# Reshaping a minibinder against a Clostridium DUF4325 protein

The target was a DUF4325 domain-containing protein from Clostridium, possibly just one domain of it.

Target sequence: MKEILVKEVLGVNISAEDAIILKEMMNIDLGNNIVLDFKDIKDVPVAFFSSLLTETICKKGRDYVSEHLVVQNLSDIQAFRRVLLGTSCC

Starting minibinder: SDLDLDVSALDDEAFKQFILRILRKIRRLLKNSSIPADTRLRIYSSALGVLLDKIRRYRRRNGDDSAEIDDLLRRVSAMRSEVEAELRRRRAS

Structure prediction before any mutation:
């Protein structure tokens, strides 16, 4: 289990392009379970989650991501859920 | 169908600010003691590789005679070379 305090990696102002950083971090360690903690972050755009997760969902499936990734303290969990459950991978 | 940010339409200053914003956040990662140092360096190297690819593509598409974009490419290339040298030193010790 690896816990990542998102504000320490990305700061509190998150834009979609910041997913580049966290995606590379997750790609290195996703074989372990990962917890993303969004404590003190007010807004996370839907495009951030799309940029972060779509490749892994397409390569390994939604069940894999759901089993290995936990999101905590996210003010709008629907943004994350929308990407995780609604991403079309062809 | 990955959702990639389309940066090719940005003008040179906006593109430069995009790259510099990402670089600032990557450097914040290097100071995060809750992540092992070797892991931080590998993430840094990988992210710099992604940025180099974006800079090269931007340059090709928008003309390769911009001194600002050429300087940006040199700076990010040098940063990655330093990180790769540090990773080699850690493996040798």
């Amino acid at each position: 289990m690896k816990e990542i305090l998102v504000k320490e990696v990305l700061g509190v102002n998150i834009s979609a392009e910041d997913a580049i950083i966290l995606k590379e971090m997750m790609n290195i360690d996703l074989g372990n379970n990962i917890v993303l903690d969004f404590k003190d972050i007010k807004d996370v755009p839907v495009a951030f989650f799309s940029s972060l997760l779509t490749e892994t969902i397409c390569k390994k499936g939604r069940d894999y991501v759901s089993e290995h990734l936990v999101v905590q303290n996210l003010s709008d969990i629907q943004a994350f859920r929308r990407v995780l459950l609604g991403t079309s991978c062809c | 169908s990955d959702l990639d940010l389309d940066v090719s339409a940005l003008d040179d200053e906006a593109f430069k600010q995009f790259i510099l914003r990402i670089l600032r956040k990557i450097r914040r990662l290097l100071k995060n003691s809750s992540i092992p140092a070797d892991t931080r360096l590998r993430i840094y190297s990988s992210a710099l590789g992604v940025l180099l690819d974006k800079i090269r593509r931007y340059r090709r598409r928008n003309g390769d005679d911009s001194a600002e974009i050429d300087d940006l490419l040199r700076r990010v290339s040098a940063m990655r070379s330093e990180v790769e040298a540090e990773l080699r030193r850690r493996r040798a010790s």

All structures and binding outcomes described here came from computation, and none was measured.

## The binder's first two helices

The first step made the replacements R21H, R42K and N62H in the binder. Computed binding was essentially unchanged, so the starting design remained the incumbent, the best design so far. In helix 1, R21 had rested against the target's E17 and formed a salt bridge with it. The histidine gave this up and instead hydrogen-bonded to the target's S15 and D18, perhaps an even trade. In helix 2, K42 only grazed the target's I28, as the arginine had, and position 62 stayed out of the interface.

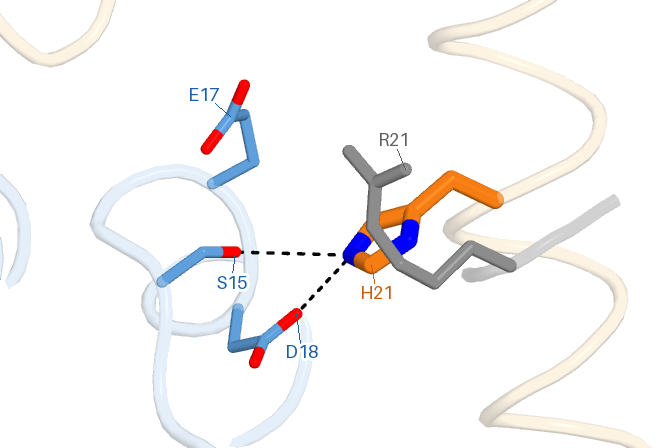
R21H beside the target's S15, E17 and D18, with the old side chain in gray, the new one in orange and target residues in blue. Throughout, dashed lines are the polar contacts of just the one model drawn; the description keeps to bonds found in a majority of the models.

Next came K25R, S46E and A47S, which the calculation disfavored. The variant could not be placed reliably on the target, leaving only the old contacts to reason from. K25, in helix 1, had formed a salt bridge with the target's D18 and hydrogen bonds to the backbone of its L10 and N13. Arginine keeps the charge, but its broad, flat tip may not fit the same spot. In helix 2, S46 had hydrogen-bonded to the target's E24, so a glutamate there risked putting like charges together, and A47 lay close to that same acid. Any of the three could have been responsible.

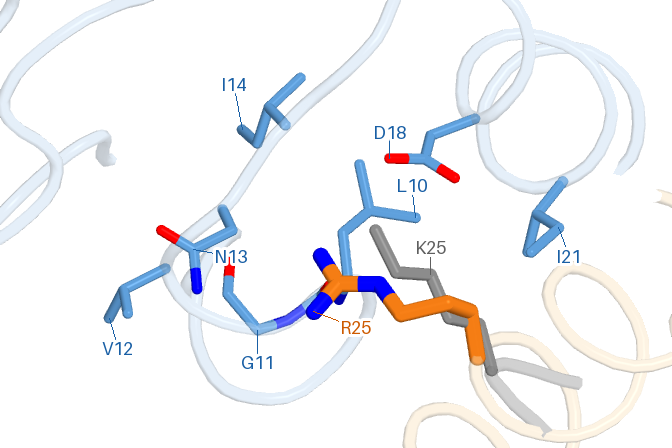
K25R laid onto the earlier design's pose, near target residues including L10, N13 and D18.

S46G, tried alone, was predicted to stabilize the complex and produced a new incumbent. The serine had leaned on the target's E24 as well as hydrogen-bonding to it, whereas glycine hardly reached it. Elsewhere, the binder's R21 stopped packing against the target's E17 but kept the salt bridge. Lost contacts do not explain a gain, though removing the side chain may have given E24 room or let the helices settle together. The serine's hydrogen bond was evidently dispensable in the model.

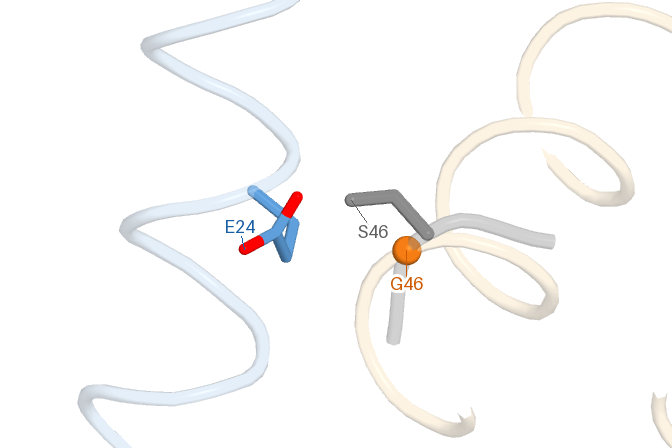
S46G opposite the target's E24.

With K25T, L29N and A47N, computed binding went down sharply, and no dependable bound structure emerged. Threonine is short and uncharged, so it could hardly reproduce the links from K25 to the target's D18 and loop backbone. One turn along helix 1, L29 had lightly touched the target's V9 and I21, nonpolar neighbors that offer little to an asparagine. A47 had just brushed the target's I20 and E24. Losing the lysine is a plausible cause, but the step did not separate the replacements.

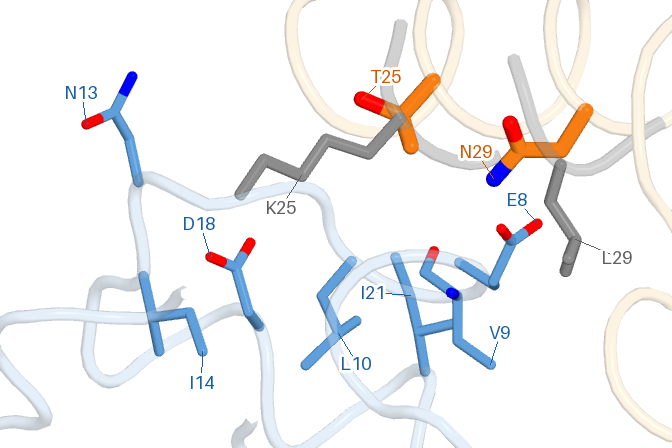
K25T and L29N laid onto the earlier design's pose, near target residues including V9, L10, N13, D18 and I21.

The pair R21N and I22H was also computed to be strongly unfavorable, and again the binding arrangement was uncertain. R21 had supplied a salt bridge to the target's E17, while I22 had nestled against E17 and I21 of the same target helix. Since the first step had lost that salt bridge at no net cost, suspicion falls more on position 22, where a polar ring replaced a hydrophobic side chain. Asparagine at 21 may have contributed too.

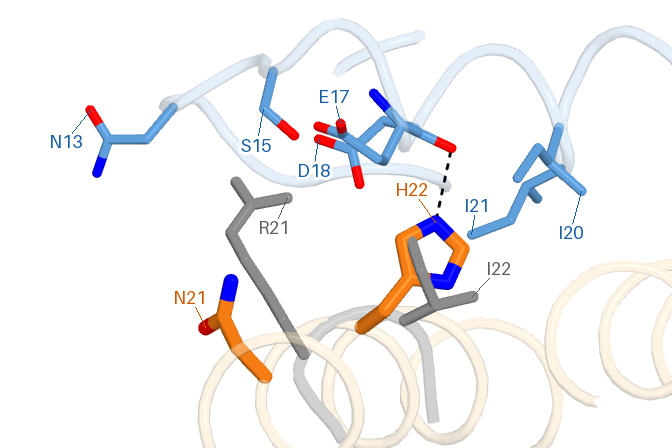
I22H and R21N near target residues including S15, E17, D18 and I21.

## Packing along the target's E17 to M25 helix

F18L and I43V together sent computed binding up by a large margin, and both were carried forward. Each made a hydrophobic side chain smaller without changing its partners. L18, in helix 1, lay against the target's E17 as the phenylalanine had, and V43, in helix 2, still met the target's E24 and M25. New contacts appeared nearby, between the binder's L5 and the target's I20, and between the binder's T39 and the target's M25. Trimming bulk may have allowed a closer overall fit, although neither replacement can claim the credit alone.

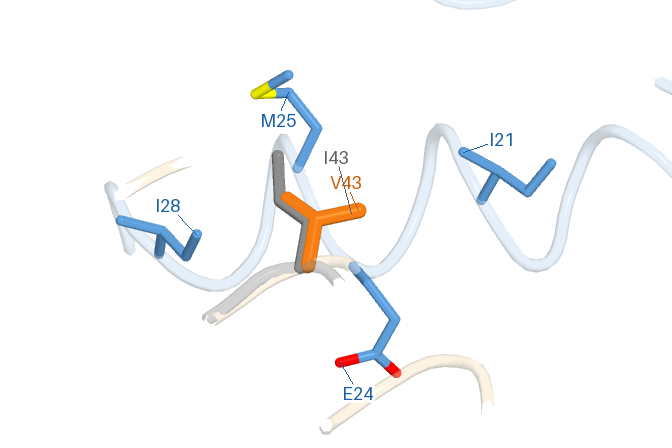
I43V among the target's I21, E24, M25 and I28.

The following step changed position 18 again, with L18N, and computed binding went down. The incumbent kept its leucine. Asparagine still touched the target's E17, but the binder's L5 lost hold of the target's E17 and I20, and the binder's I22 came away from the target's I21. A polar residue might seem a natural neighbor for glutamate, yet a glutamate's stem is nonpolar. The leucine probably covered that stem and supported the hydrophobic side chains around it.

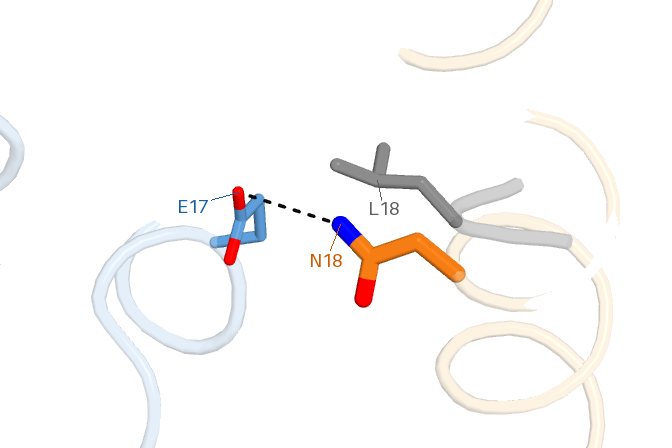
L18N next to the target's E17.

The calculation strongly disfavored L3S, L29Y and V50W. Position 3, in the binder's N-terminal loop, touched the target's T54 before and after. W50, in helix 2, met the target's I20 as the valine had, and Y29 extended the leucine's contact with the target's V9 to I21 and M25. However, the binder shifted. Its K25 picked up the target's S15 and E17, while its L5, L18 and I22 lost their contacts with the target's I20, E17 and I21, respectively. The two large rings may have pried apart packing elsewhere, a reminder that one side chain can gain neighbors while the whole interface suffers.

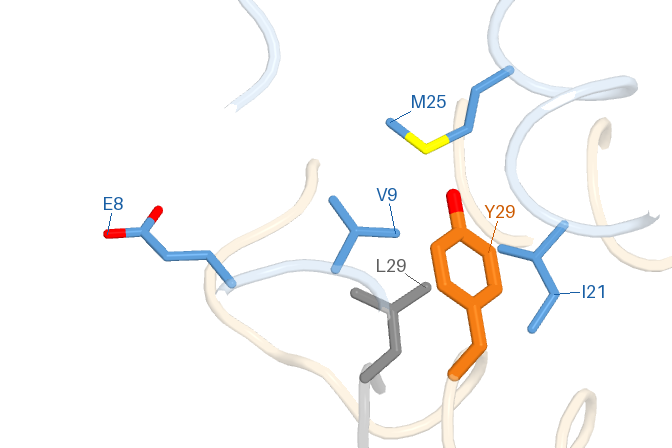
L29Y with the target's E8, V9, I21 and M25.

## Helix 1, the following loop and helix 2

R21K, S34K and I35F were computed to be favorable, and the variant became the incumbent. K21 preserved the salt bridge to the target's E17 and also lay against that side chain. In the loop between the helices, S34 had hydrogen-bonded to the target's E8 and I35 had touched the target's M25, but neither new residue made a persistent contact in this model.

The binder moved, and its R40 engaged the target's E8 through a salt bridge, packing and a backbone hydrogen bond. Meanwhile, the binder's L5 slipped off the target's E17 and I20, and its K25 left the target's I21. Better charge pairing around E8 may have helped, but these mixed changes do not single out a cause.

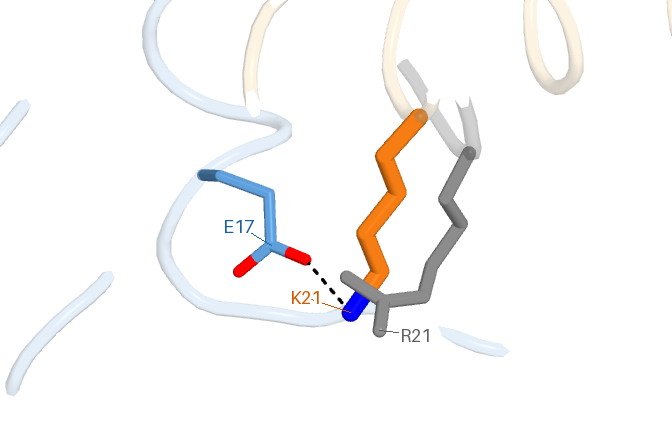
R21K facing the target's E17.

D2N, I22V and I26L were predicted to stabilize the complex further, and all three were kept. Position 2 had no lasting contact either way. In helix 1, V22 retained the target's E17 and I21 as partners, and L26 stayed against the target's I21, so this patch remained hydrophobic while changing shape.

The binder shifted again. Its L5 returned to the target's E17, its K21 traded packing on E17 for a hydrogen bond to the target's S15, and its L29 moved from the target's L10 to M25. R40 lost its hydrogen bond to the backbone of the target's E8. The reshaped side chains may have seated helix 1 better, though their separate effects are unknown.

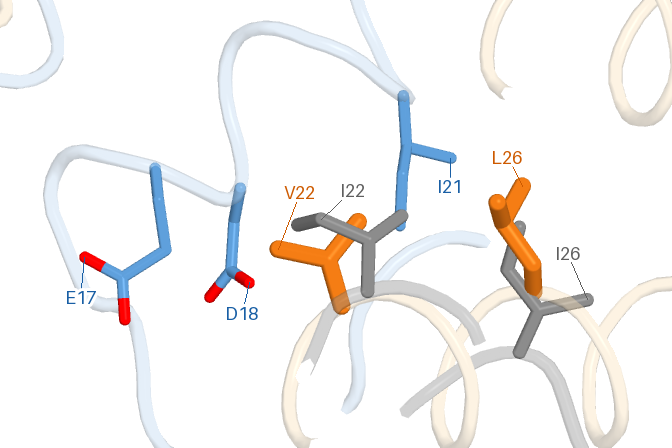
I22V and I26L near the target's E17, D18 and I21.

T39L and A47Y, both in helix 2, were predicted to destabilize the complex severely, and the model offered no trustworthy placement. T39 had rested on the target's M25, and A47 had sat at the very edge of contact with the target's I20 and E24. A tyrosine may simply have been too large for that gap. Serine and asparagine at 47 had also appeared in disfavored variants, but always alongside other replacements, and here the leucine could share the blame.

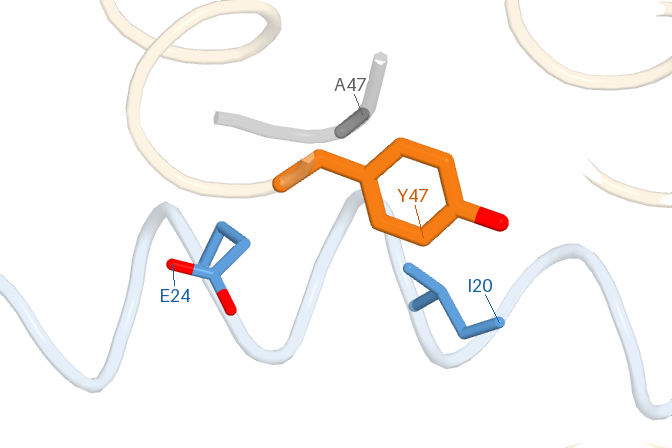
A47Y opposite the target's I20 and E24.

## Position 21 and the periphery

K21R, A67P and A78R left computed binding about where it was, so the incumbent stood. The lysine had bonded to the target's S15 and E17. Arginine kept both, and added a salt bridge to the target's D18 and a hydrogen bond to the backbone of its N13. These extra links brought no net gain, possibly because polar groups must shed water to pair up. Positions 67 and 78, in helix 3, were away from the interface.

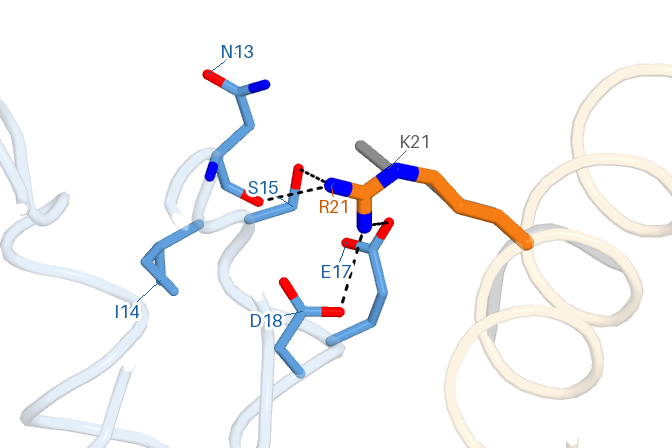
K21R near the target's N13, I14, S15, E17 and D18.

When K21R was combined with L3V and D64T, the calculation again showed no clear preference. Arginine formed the same expanded network with the target's N13, S15, E17 and D18, and the two loop positions had no sustained contact before or after. Nothing was carried forward.

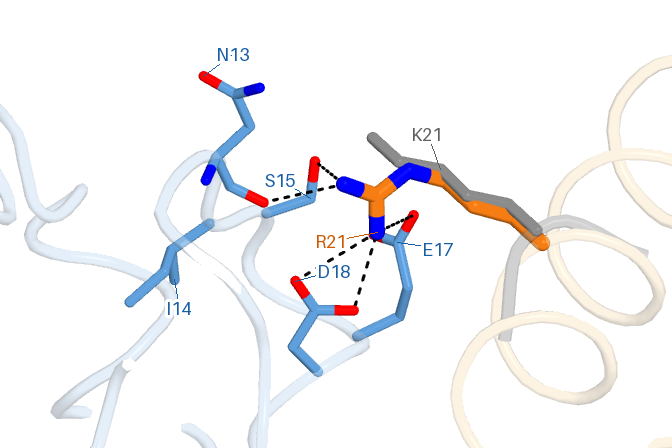
K21R alongside the target's stretch from N13 to D18.

D4N with K21R was likewise computed to be neutral. This time arginine kept only the salt bridge to the target's E17, suggesting that its wider network was not fixed. In the N-terminal loop, where D4 had been unengaged, N4 touched the target's A47 and S50 and hydrogen-bonded to the serine, without improving on the incumbent.

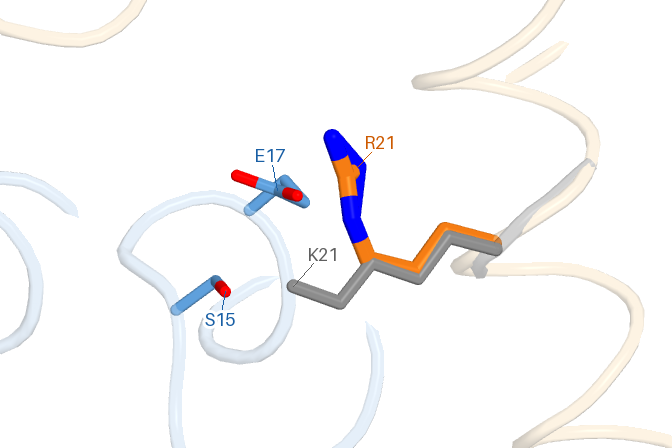
K21R with the target's S15 and E17.

On its own, D4N made no appreciable difference to computed binding and was not adopted. Neither the aspartate nor the asparagine held on to the target, so the contact with the target's S50 may have been one passing arrangement of a flexible loop.

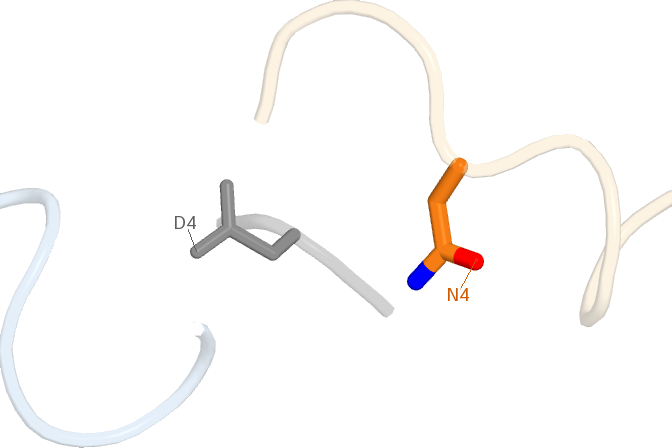
D4N, with the old binder laid onto the new pose and no target residue close enough to be drawn.

V7T was neither favored nor disfavored by the calculation, and the valine stayed. Threonine has a similar shape, with a hydroxyl in place of a methyl group. Neither residue engaged the target from this loop position, which probably explains the indifference.

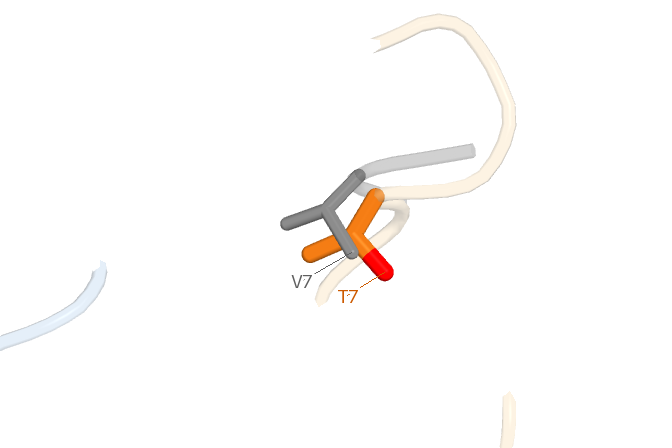
V7T, with no target residue near enough to be drawn.

With L3V, D4N and D38E, computed binding held steady and the incumbent remained. None of the old residues had made a consistent contact. V3 now skimmed the target's S50 and N4 lay against the target's T54, while E38, in helix 2, stayed unengaged. The changing partners of N4 again suggested a loose tail rather than an anchor.

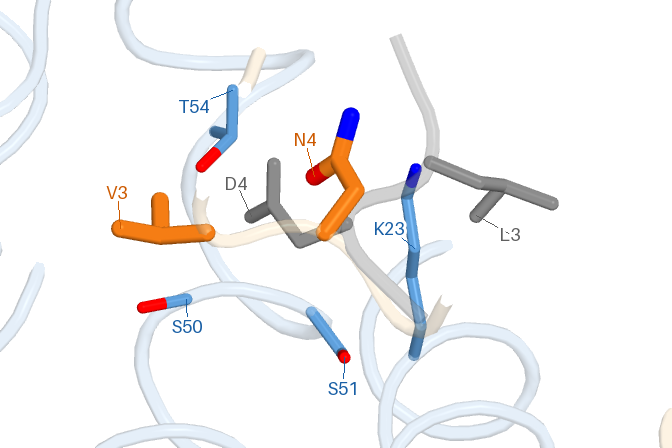
D4N and L3V near the target's K23, S50, S51 and T54.

## The whole interface

The best design overall was the incumbent from the tenth step, carrying D2N, F18L, R21K, I22V, I26L, S34K, I35F, I43V and S46G. The calculation favored it over the start by a wide margin and placed it on the target with confidence.

Final sequence: SNLDLDVSALDDEAFKQLILKVLRKLRRLLKNSKFPADTRLRVYSGALGVLLDKIRRYRRRNGDDSAEIDDLLRRVSAMRSEVEAELRRRRAS

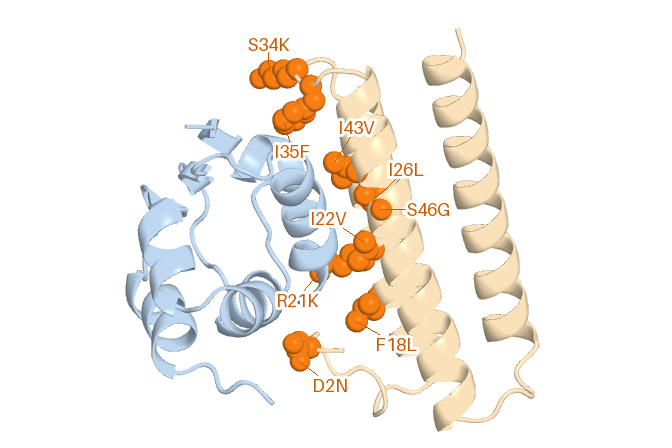
The final complex, with the target in pale blue, the binder in pale orange and the side chains that differ from the start as orange spheres.

In this model, the loop residues that had been unengaged when introduced did reach the target. K34 formed a salt bridge with the target's E8, which also hydrogen-bonded to the binder's N32, and F35 lay against the target's E8, V9 and M25.

The predictions favor modestly sized hydrophobic side chains along the target's main contact helix. On binder helix 1, that means L18 and V22 against the target's E17, V22 and L26 against its I21, and L29 against its V9 and M25. On helix 2, it means V43 against the target's E24, M25 and I28, V50 against its I20, and small residues near its E24, with glycine preferred to serine at 46 and alanine retained at 47.

Around that packing, the favored designs paired positive charges with the target's acids. K25 bound the target's D18 and the backbone of its L10 and N13, and both variants that replaced it fared worse, though each carried other changes. Position 21, facing the target's E17, accepted lysine or arginine about equally. Contacts from binder positions 3 and 4 brought no predicted gain.

The predictions argue most directly against asparagine at binder position 18. With less certainty, because these were tested only in combination, they argue against polar residues at 22 and 29, an acid at 46, and large aromatic rings at 29, 47 and 50.